The target is the DUF6673 domain-containing protein from *Dorea longicatena*, and the binder covers a mostly helical face of it. The middle of that face is greasy, lined with leucines and aromatic rings. One end turns polar, with threonines, an asparagine and a lysine, while the other combines small hydrophobic residues with a charged loop. Everything said here about structure, contacts and binding was computed, and none of it was measured in a laboratory.

Target sequence: MKKIAVTILNQKLSADLLNPKVVKKYQTEIDKVTEKANDTEGKTDEEVIVNQCEAVIEMIDNIFGKGSAKKVLGEETDLLTCLQAYFELTTMYKNQVVPYMNKEIAKMKAGEK

Starting design, a 64-residue minibinder of three helices: MSRVEIYKEEIKSLKSDGFDKDFILDLLKTMLAVLRRVKSGDKDLKELKEVSEKVYKEVKEEVQ

Backbone model:
Amino acid sequence: MKKIAVTILNQKLSADLLNPKVVKKYQTEIDKVTEKANDTEGKTDEEVIVNQCEAVIEMIDNIFGKGSAKKVLGEETDLLTCLQAYFELTTMYKNQVVPYMNKEIAKMKAGEK
Amino acid sequence: MSRVEIYKEEIKSLKSDGFDKDFILDLLKTMLAVLRRVKSGDKDLKELKEVSEKVYKEVKEEVQ
Repeated sequence: MKKIAVTILNQKLSADLLNPKVVKKYQTEIDKVTEKANDTEGKTDEEVIVNQCEAVIEMIDNIFGKGSAKKVLGEETDLLTCLQAYFELTTMYKNQVVPYMNKEIAKMKAGEK
Repeated sequence: MSRVEIYKEEIKSLKSDGFDKDFILDLLKTMLAVLRRVKSGDKDLKELKEVSEKVYKEVKEEVQ
């Protein structure tokens, strides 16, 4: 198992991001955030904000481990920060994991010669 | 450049960064579900909503 580092809101996090179980957990957490974003019937705007922030907190901790969301979002967070983290989390495989893997593959090919 | 300006540019560049259109629509739809609900005097949230709406509309029209 090999941990891969990503940066979310300028905070370095790591997980075994190519492990199929971790990839499935990541997809499940994205679905949960989406479900919370759409679960707005009968809620005040304040409740929508709190629920969305809690969903992003849970996503980060479930992917990267307990305490990770506190590192990224701080002791107290807000909707803007949580949405920015969500944007970075949803794009991190293409923006960070794939480029890292391409560099590792290139290093292995260069080392063959 | 402010933090929201950075994300506005990233949202605008999703297509050129190689994200497929269905992914872009799903991401922006989720962000907009919250951004459309929250009444805000917050300038940064309004700007994020505006750019998200614009890019969402543009991408949705391309897939129809």

In the starting model, the binder's helix 1 lay along the target helix containing Gln84, Phe87 and Glu88. The loop after it reached Thr91, Lys94 and Asn95. Helix 2 crossed the greasy center, touching Tyr86, Phe87 and Thr90, and ran on to Ala37, Thr40 and Asp45 of the target. Helix 3 added contacts with Leu79, Leu80 and Leu83. Each trial below changed one binder residue in the best design so far, and a mutation was carried forward only if the calculation favored it.

## Trial 1: tyrosine in place of Arg3

This mutation, near the start of helix 1, was strongly disfavored by the calculation, and Arg3 stayed. Arginine had rested its long side chain against the target's Gln84; tyrosine hardly reached that residue. Met31, on helix 2, also lost its contact with Tyr86. A likely reason is that a ring replaced a long, flexible, charged chain better suited to a polar neighbor.

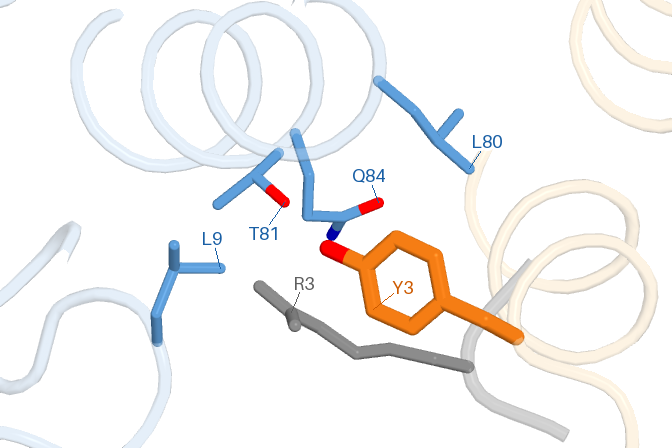
Tyrosine in place of Arg3, with the old side chain in gray, the new one in orange, and the target's Leu9, Leu80, Thr81 and Gln84 in blue. In every panel, a dashed line is a polar contact in that particular model; the text goes by what most predictions agree on, which may be fewer bonds.

## Trial 2: phenylalanine in place of Met31

Computed binding went down sharply, so methionine was kept at this helix 2 position. Met31 had touched the target's Tyr86, and the new ring touched both Tyr86 and Phe87. Elsewhere, Val4 gained a contact with Leu80 while Leu45 lost one with Leu79. The contacts at the mutated position, if anything, grew, so they do not explain the fall. Perhaps the rigid ring fitted less easily than flexible methionine.

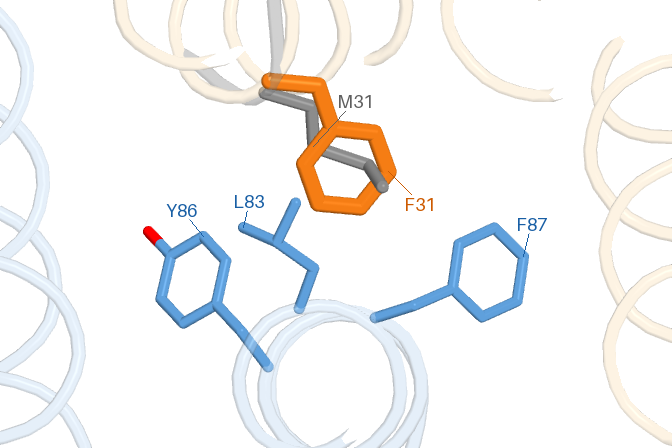
Phenylalanine in place of Met31, near the target's Leu83, Tyr86 and Phe87.

## Trial 3: phenylalanine in place of Asp17

Asp17 sits at the end of helix 1, and this mutation was strongly disfavored by the calculation. The best design so far did not change. Aspartate had come only marginally close to the target's Lys94, whereas phenylalanine settled against Asn95. The new contact was evidently no gain: a large greasy ring beside a polar asparagine is a poor chemical match, which may account for the result.

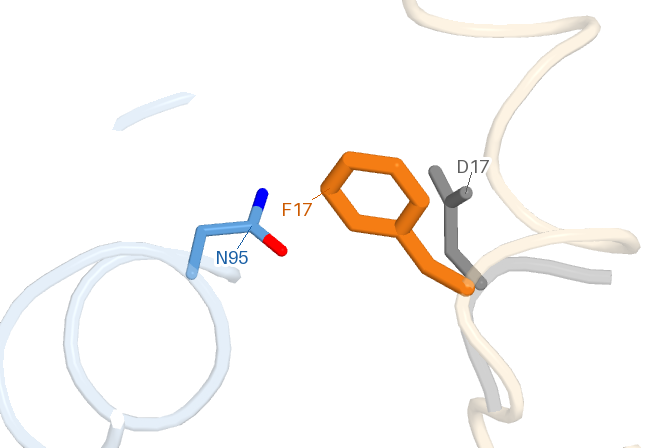
Phenylalanine in place of Asp17, beside the target's Asn95.

## Trial 4: tryptophan in place of Phe19

Computed binding held level, and with no gain to carry forward, Phe19 remained. This residue lies in the loop between helices 1 and 2, where phenylalanine touched the target's Thr91, Lys94 and Asn95. Tryptophan kept the first two contacts and lost the third, while the backbone of Asp17 gained a hydrogen bond to Lys94. The even result suggests that one large aromatic side chain can stand in for another here.

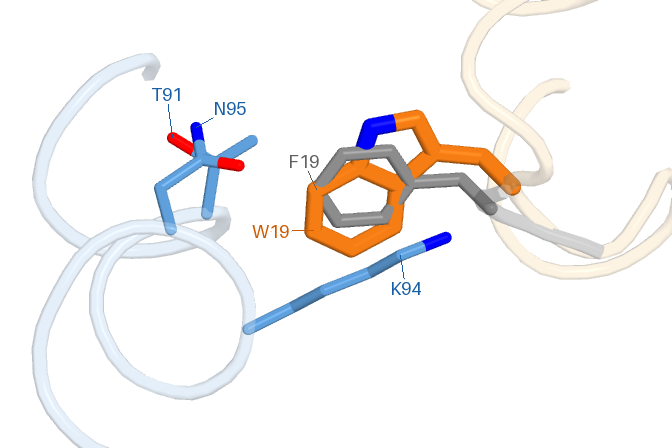
Tryptophan in place of Phe19, near the target's Thr91, Lys94 and Asn95.

## Trial 5: valine in place of Ala33

This helix 2 mutation was disfavored by the calculation, by a plain margin, and alanine was retained. Ala33 had nestled against the target's Ala37. Valine, although larger, made only fleeting contact with Ala37 and Asn38, and Met31 lost its contact with Tyr86. The simplest inference is one of size: where two alanines face each other, there may be little room for a bulkier side chain.

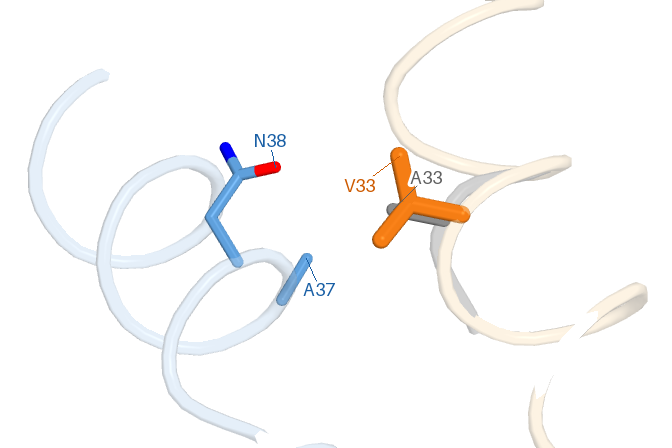
Valine in place of Ala33, facing the target's Ala37 and Asn38.

## Trial 6: histidine in place of Leu27

With histidine at this central helix 2 position, computed binding went down plainly, and the best design so far kept its leucine. Leu27 had packed against the target's Tyr86, Phe87 and Thr90. Histidine still touched the two rings and formed a hydrogen bond to Thr90, and both Val4 and Tyr7 picked up contacts elsewhere. These additions did not make up for the change, probably because a polar side chain had replaced a greasy one in a hydrophobic setting.

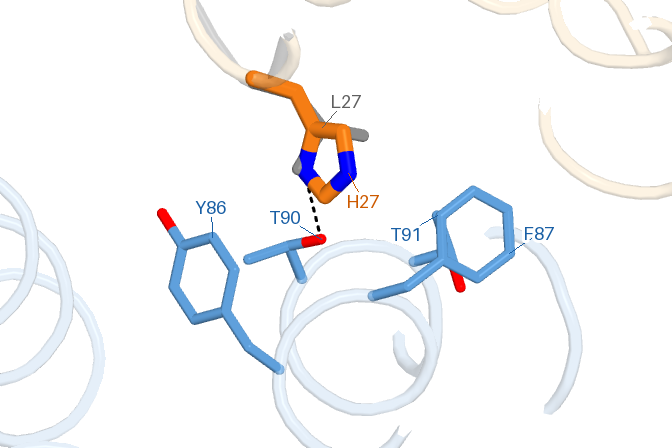
Histidine in place of Leu27, among the target's Tyr86, Phe87, Thr90 and Thr91.

## Trial 7: tyrosine in place of Gly18

This mutation fell in the loop that follows helix 1, and it was strongly disfavored by the calculation. Glycine therefore stayed. Its backbone had made a hydrogen bond to the target's Lys94. That bond survived, and the tyrosine side chain added packing and a hydrogen bond of its own with Lys94. Arg3 even gained a salt bridge with Asp78, though Tyr7 lost its packing on Phe87. More contacts did not mean better computed binding; perhaps the loop relied on the freedom that glycine, having no side chain, gives the backbone.

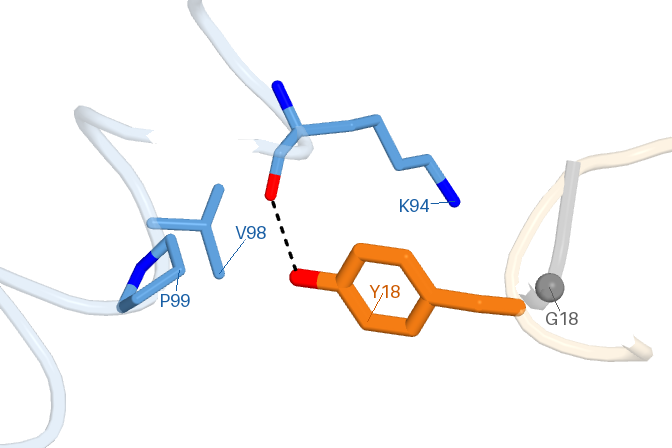
Tyrosine in place of Gly18, near the target's Lys94, Val98 and Pro99.

## Trial 8: tyrosine in place of Phe23

Here the mutation added a single hydroxyl group near the start of helix 2. Computed binding went down, clearly though not drastically, and phenylalanine was kept. Phe23 had packed against the target's Thr90 and Thr91. Tyrosine gave up that packing for a hydrogen bond to the backbone of Thr90. The exchange suggests that greasy contact was worth more at this spot than one extra polar bond.

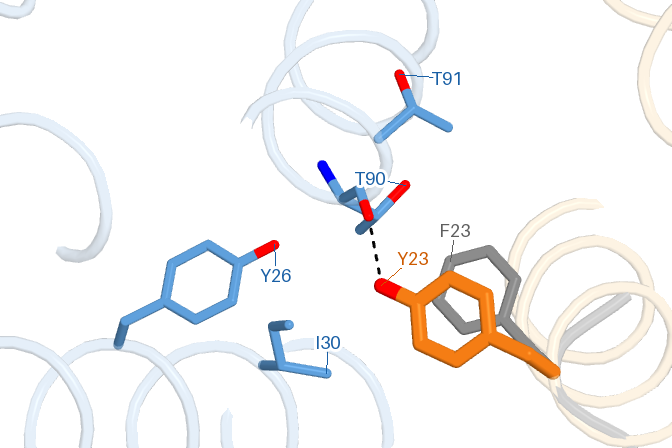
Tyrosine in place of Phe23, near the target's Tyr26, Ile30, Thr90 and Thr91.

## Trial 9: aspartate in place of Leu14

The calculation strongly disfavored this helix 1 mutation, and Leu14 remained in the best design so far. Leucine had pressed against the target's Phe87. With aspartate, the calculation gave no placement of the binder reliable enough to read contacts from. A short, negatively charged side chain is a poor partner for a greasy aromatic ring, which probably lies behind the loss.

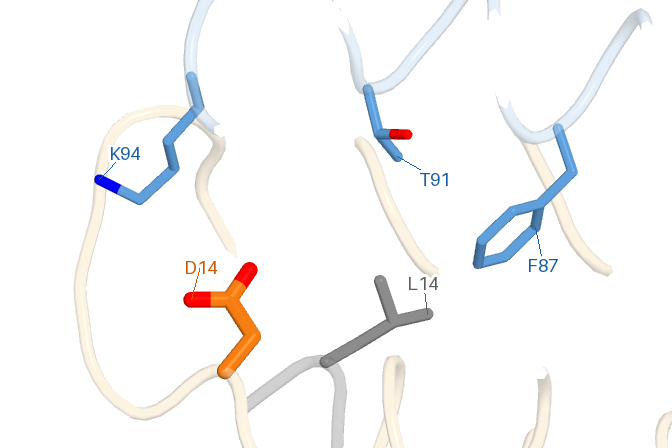
Aspartate in place of Leu14, laid onto the earlier design's pose, with the target's Phe87, Thr91 and Lys94.

## Trial 10: glutamine in place of Glu10

Computed binding went up, and the mutation was carried forward, making this the new best design so far. Glu10, on helix 1, had packed against the target's Phe87, and glutamine did the same. Val4 gained a contact with Leu80, while Met31 lost its contact with Tyr86. Glutamine is close to glutamate in size but carries no charge. Since the target's own negative Glu88 lies nearby, relief from repulsion is a reasonable inference.

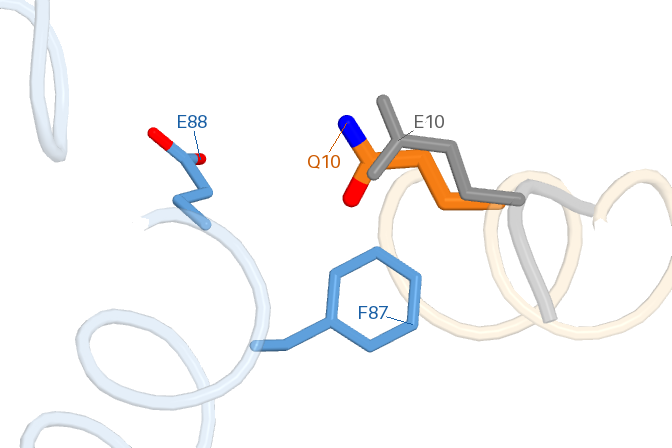
Glutamine in place of Glu10, near the target's Phe87 and Glu88.

## Trial 11: asparagine in place of Ser13

This mutation, also on helix 1, was neither favored nor disfavored by the calculation. The best design so far, now with Gln10, kept its serine. Neither serine nor asparagine made any steady contact with the target. Exchanging one small polar residue for another away from the interface would be expected to matter little.

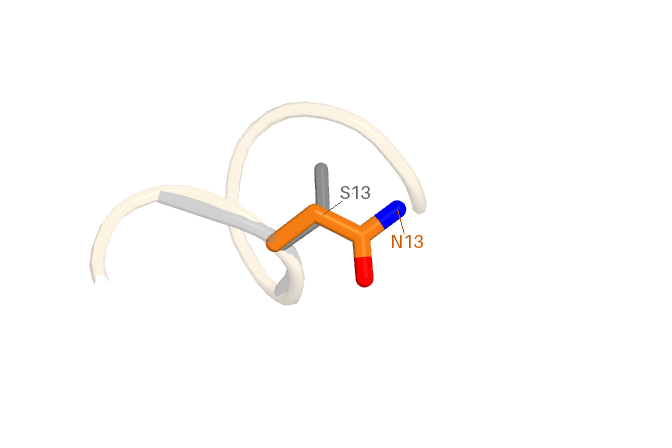
Asparagine in place of Ser13, with no target residue close enough to be drawn.

## Trial 12: valine in place of Leu27

Valine is greasy like leucine but shorter, and computed binding went down plainly. Leu27 stayed. Leucine had touched the target's Tyr86, Phe87 and Thr90; valine held on to Thr90 alone. Met31 moved into contact with Leu83, Tyr86 and Phe87, yet this did not restore what was lost. Taken with the histidine trial, the result suggests that this position needs leucine's reach as well as its greasiness.

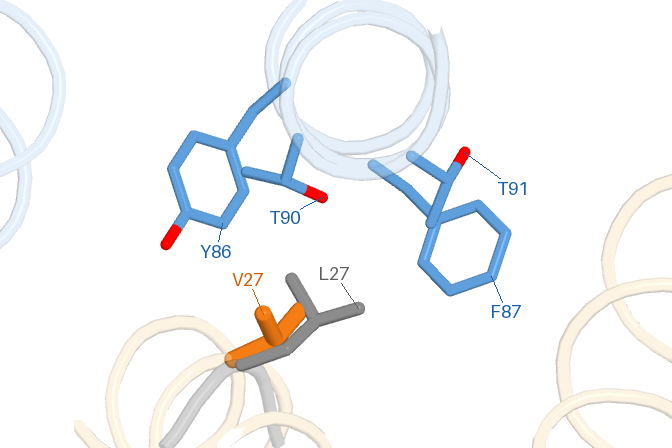
Valine in place of Leu27, near the target's Tyr86, Phe87, Thr90 and Thr91.

## Trial 13: leucine in place of Phe19

Returning to the loop between helices 1 and 2, this mutation was strongly disfavored by the calculation, so phenylalanine was kept. The ring had spanned the target's Thr91, Lys94 and Asn95, whereas leucine touched only Lys94. Tryptophan had held its own here and leucine did not, which points to the broad, flat surface of an aromatic side chain as the useful feature.

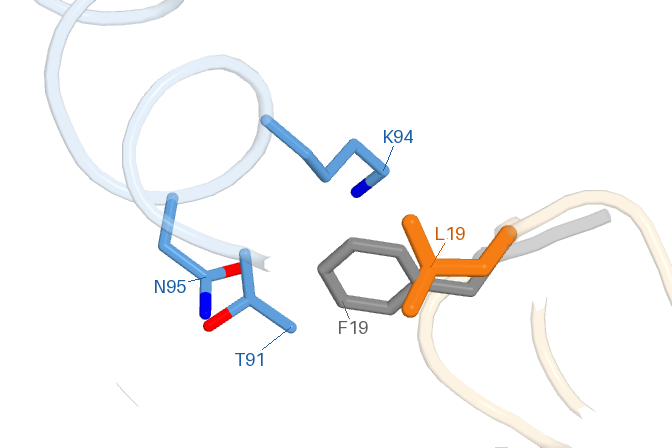
Leucine in place of Phe19, near the target's Thr91, Lys94 and Asn95.

## Trial 14: alanine in place of Gly18

Even this smallest of additions, one methyl group, was disfavored by the calculation, though less severely than tyrosine had been. Glycine remained. In the best design so far, Gly18 only grazed the target's Lys94; with alanine, the backbone formed a hydrogen bond to it. Arg3 gained contacts with Asp78 and Leu80, while Val4 lost its contact with Leu80. The contacts do not account for the drop, but glycine's backbone freedom remains a possible explanation for both trials.

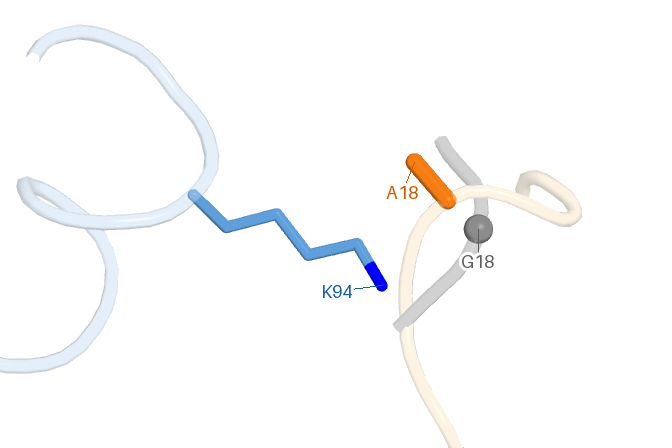
Alanine in place of Gly18, beside the target's Lys94.

## Trial 15: proline in place of Ala33

Computed binding went down plainly, and alanine held its place in helix 2. Proline still packed against the target's Ala37, so the local contact survived. Its neighbors fared less well: Leu27 lost Thr90, Thr30 lost Thr34, and Val34 exchanged Ala37 for Val48. Proline cannot supply the usual backbone hydrogen bond inside a helix, so a disturbed helix 2 is a likely cause.

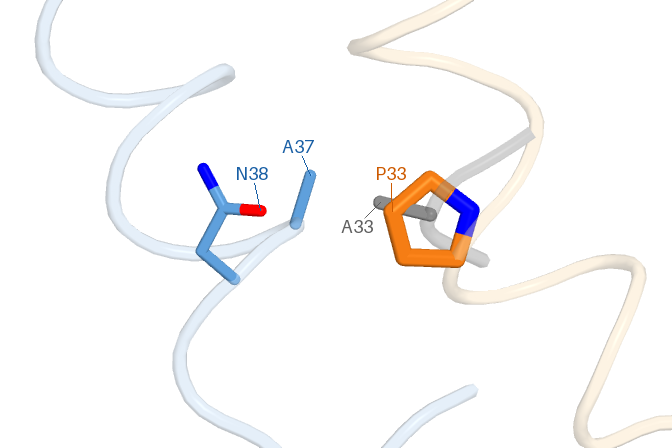
Proline in place of Ala33, near the target's Ala37 and Asn38.

## Trial 16: glutamate in place of Leu14

Glutamate at this helix 1 position was strongly disfavored by the calculation, and leucine stayed. The side chain left the target's Phe87 and turned to polar partners, packing on Thr91 and forming a salt bridge with Lys94 and a hydrogen bond to Asn95. Meanwhile Phe19 lost Thr91 and Asn95, and Phe23 lost Thr91. As with aspartate, a charge had replaced a greasy contact, and even a salt bridge apparently could not repay that cost.

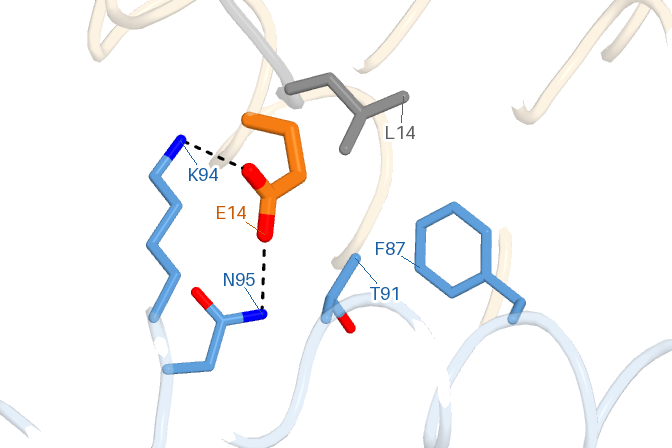
Glutamate in place of Leu14, near the target's Phe87, Thr91, Lys94 and Asn95.

## Trial 17: glutamate in place of Phe19

On paper, a negative charge beside the target's Lys94 looks attractive, and the salt bridge did form in the model. Computed binding nevertheless went down sharply, and Phe19 was kept. Glutamate touched only Lys94, giving up Thr91 and Asn95. The inference matches that from leucine: the spread of an aromatic ring seems to count for more here than a single charged pair.

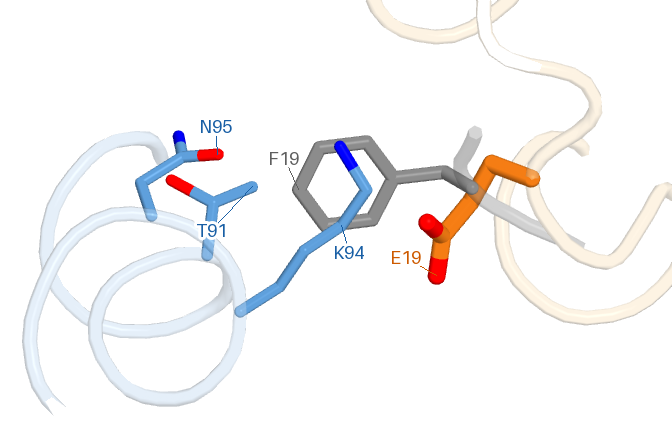
Glutamate in place of Phe19, near the target's Thr91, Lys94 and Asn95.

## Trial 18: alanine in place of Asp17

Computed binding was essentially unmoved by this mutation at the end of helix 1, and aspartate stayed in the best design so far. Both side chains came only marginally close to the target's Lys94. Aspartate's charge therefore seems to contribute little, and the harm done earlier by phenylalanine more likely came from its greasy bulk than from the loss of that charge.

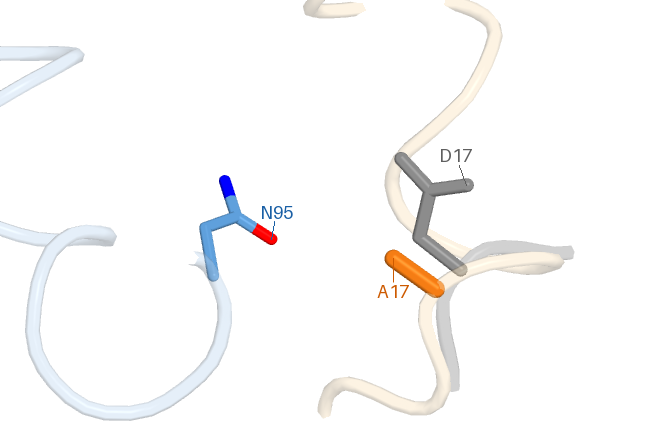
Alanine in place of Asp17, near the target's Asn95.

## Trial 19: phenylalanine in place of Tyr7

This helix 1 mutation removed one hydroxyl group and was favored by the calculation, so it was carried forward. Tyr7 had packed on the target's Leu83, Gln84 and Phe87, with a hydrogen bond to the backbone of Leu83. Phenylalanine lost that bond, kept the packing and added Leu80. Gln10 gained a hydrogen bond to Gln84, while Asp44 lost its contact with Leu80. A purely greasy ring probably suits this leucine-rich surface better than one carrying a polar group.

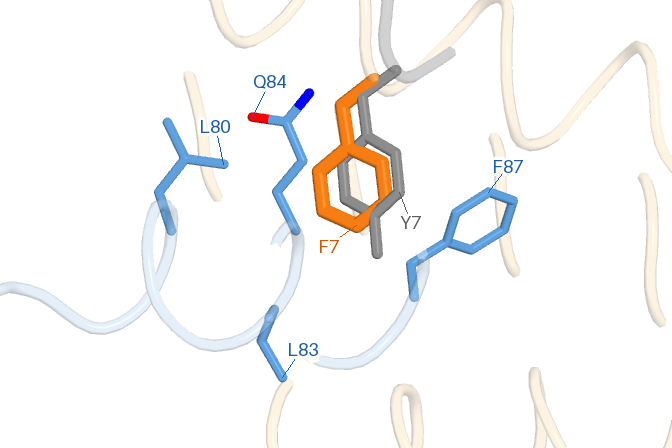
Phenylalanine in place of Tyr7, among the target's Leu80, Leu83, Gln84 and Phe87.

## The final design

The overall best design was the one from Trial 19. It differs from the start by two helix 1 mutations, glutamine in place of Glu10 and phenylalanine in place of Tyr7, and its computed binding was far above that of the starting design.

Final design: MSRVEIFKEQIKSLKSDGFDKDFILDLLKTMLAVLRRVKSGDKDLKELKEVSEKVYKEVKEEVQ

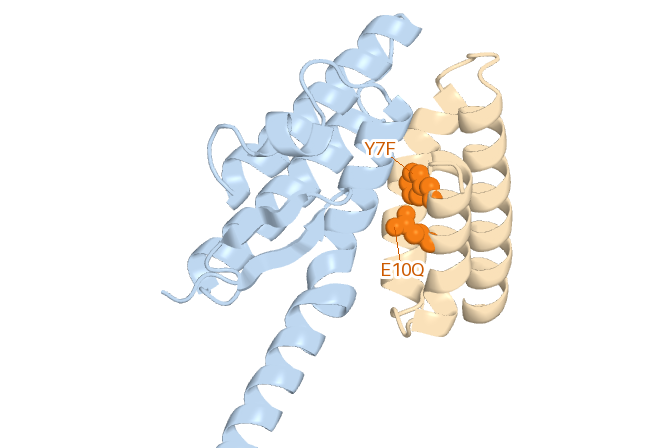
The whole final complex, with the target in pale blue, the binder in pale orange, and the changed side chains at positions 7 and 10 as orange spheres.

## What this target wants from a binder

The predictions favored a greasy core facing the target's Leu80, Leu83, Tyr86 and Phe87. Binder position 7 did best with phenylalanine, position 14 did far better with leucine than with either acid, and position 27 wanted leucine's full length. Position 23 preferred phenylalanine to tyrosine. Beside Phe87, position 10 favored uncharged glutamine over glutamate.

Toward the target's Thr91, Lys94 and Asn95, position 19 called for a large aromatic side chain; phenylalanine and tryptophan were computed to be equivalent. Position 18 favored glycine, for reasons the contacts leave open. Position 17 tolerated aspartate or alanine, but not phenylalanine. Against the target's Ala37, position 33 favored alanine over valine or proline. Arg3 and Met31 each outperformed the single replacement tried, which is thinner evidence. Arg37, modelled in a salt bridge with the target's Asp45, was never varied, so its importance remains untested.

The predictions advise against placing acids in the greasy core, even where a salt bridge to Lys94 beckons, and against trading hydrophobic packing for a lone hydrogen bond. They also caution against simply counting contacts, since several mutations that gained them were still disfavored.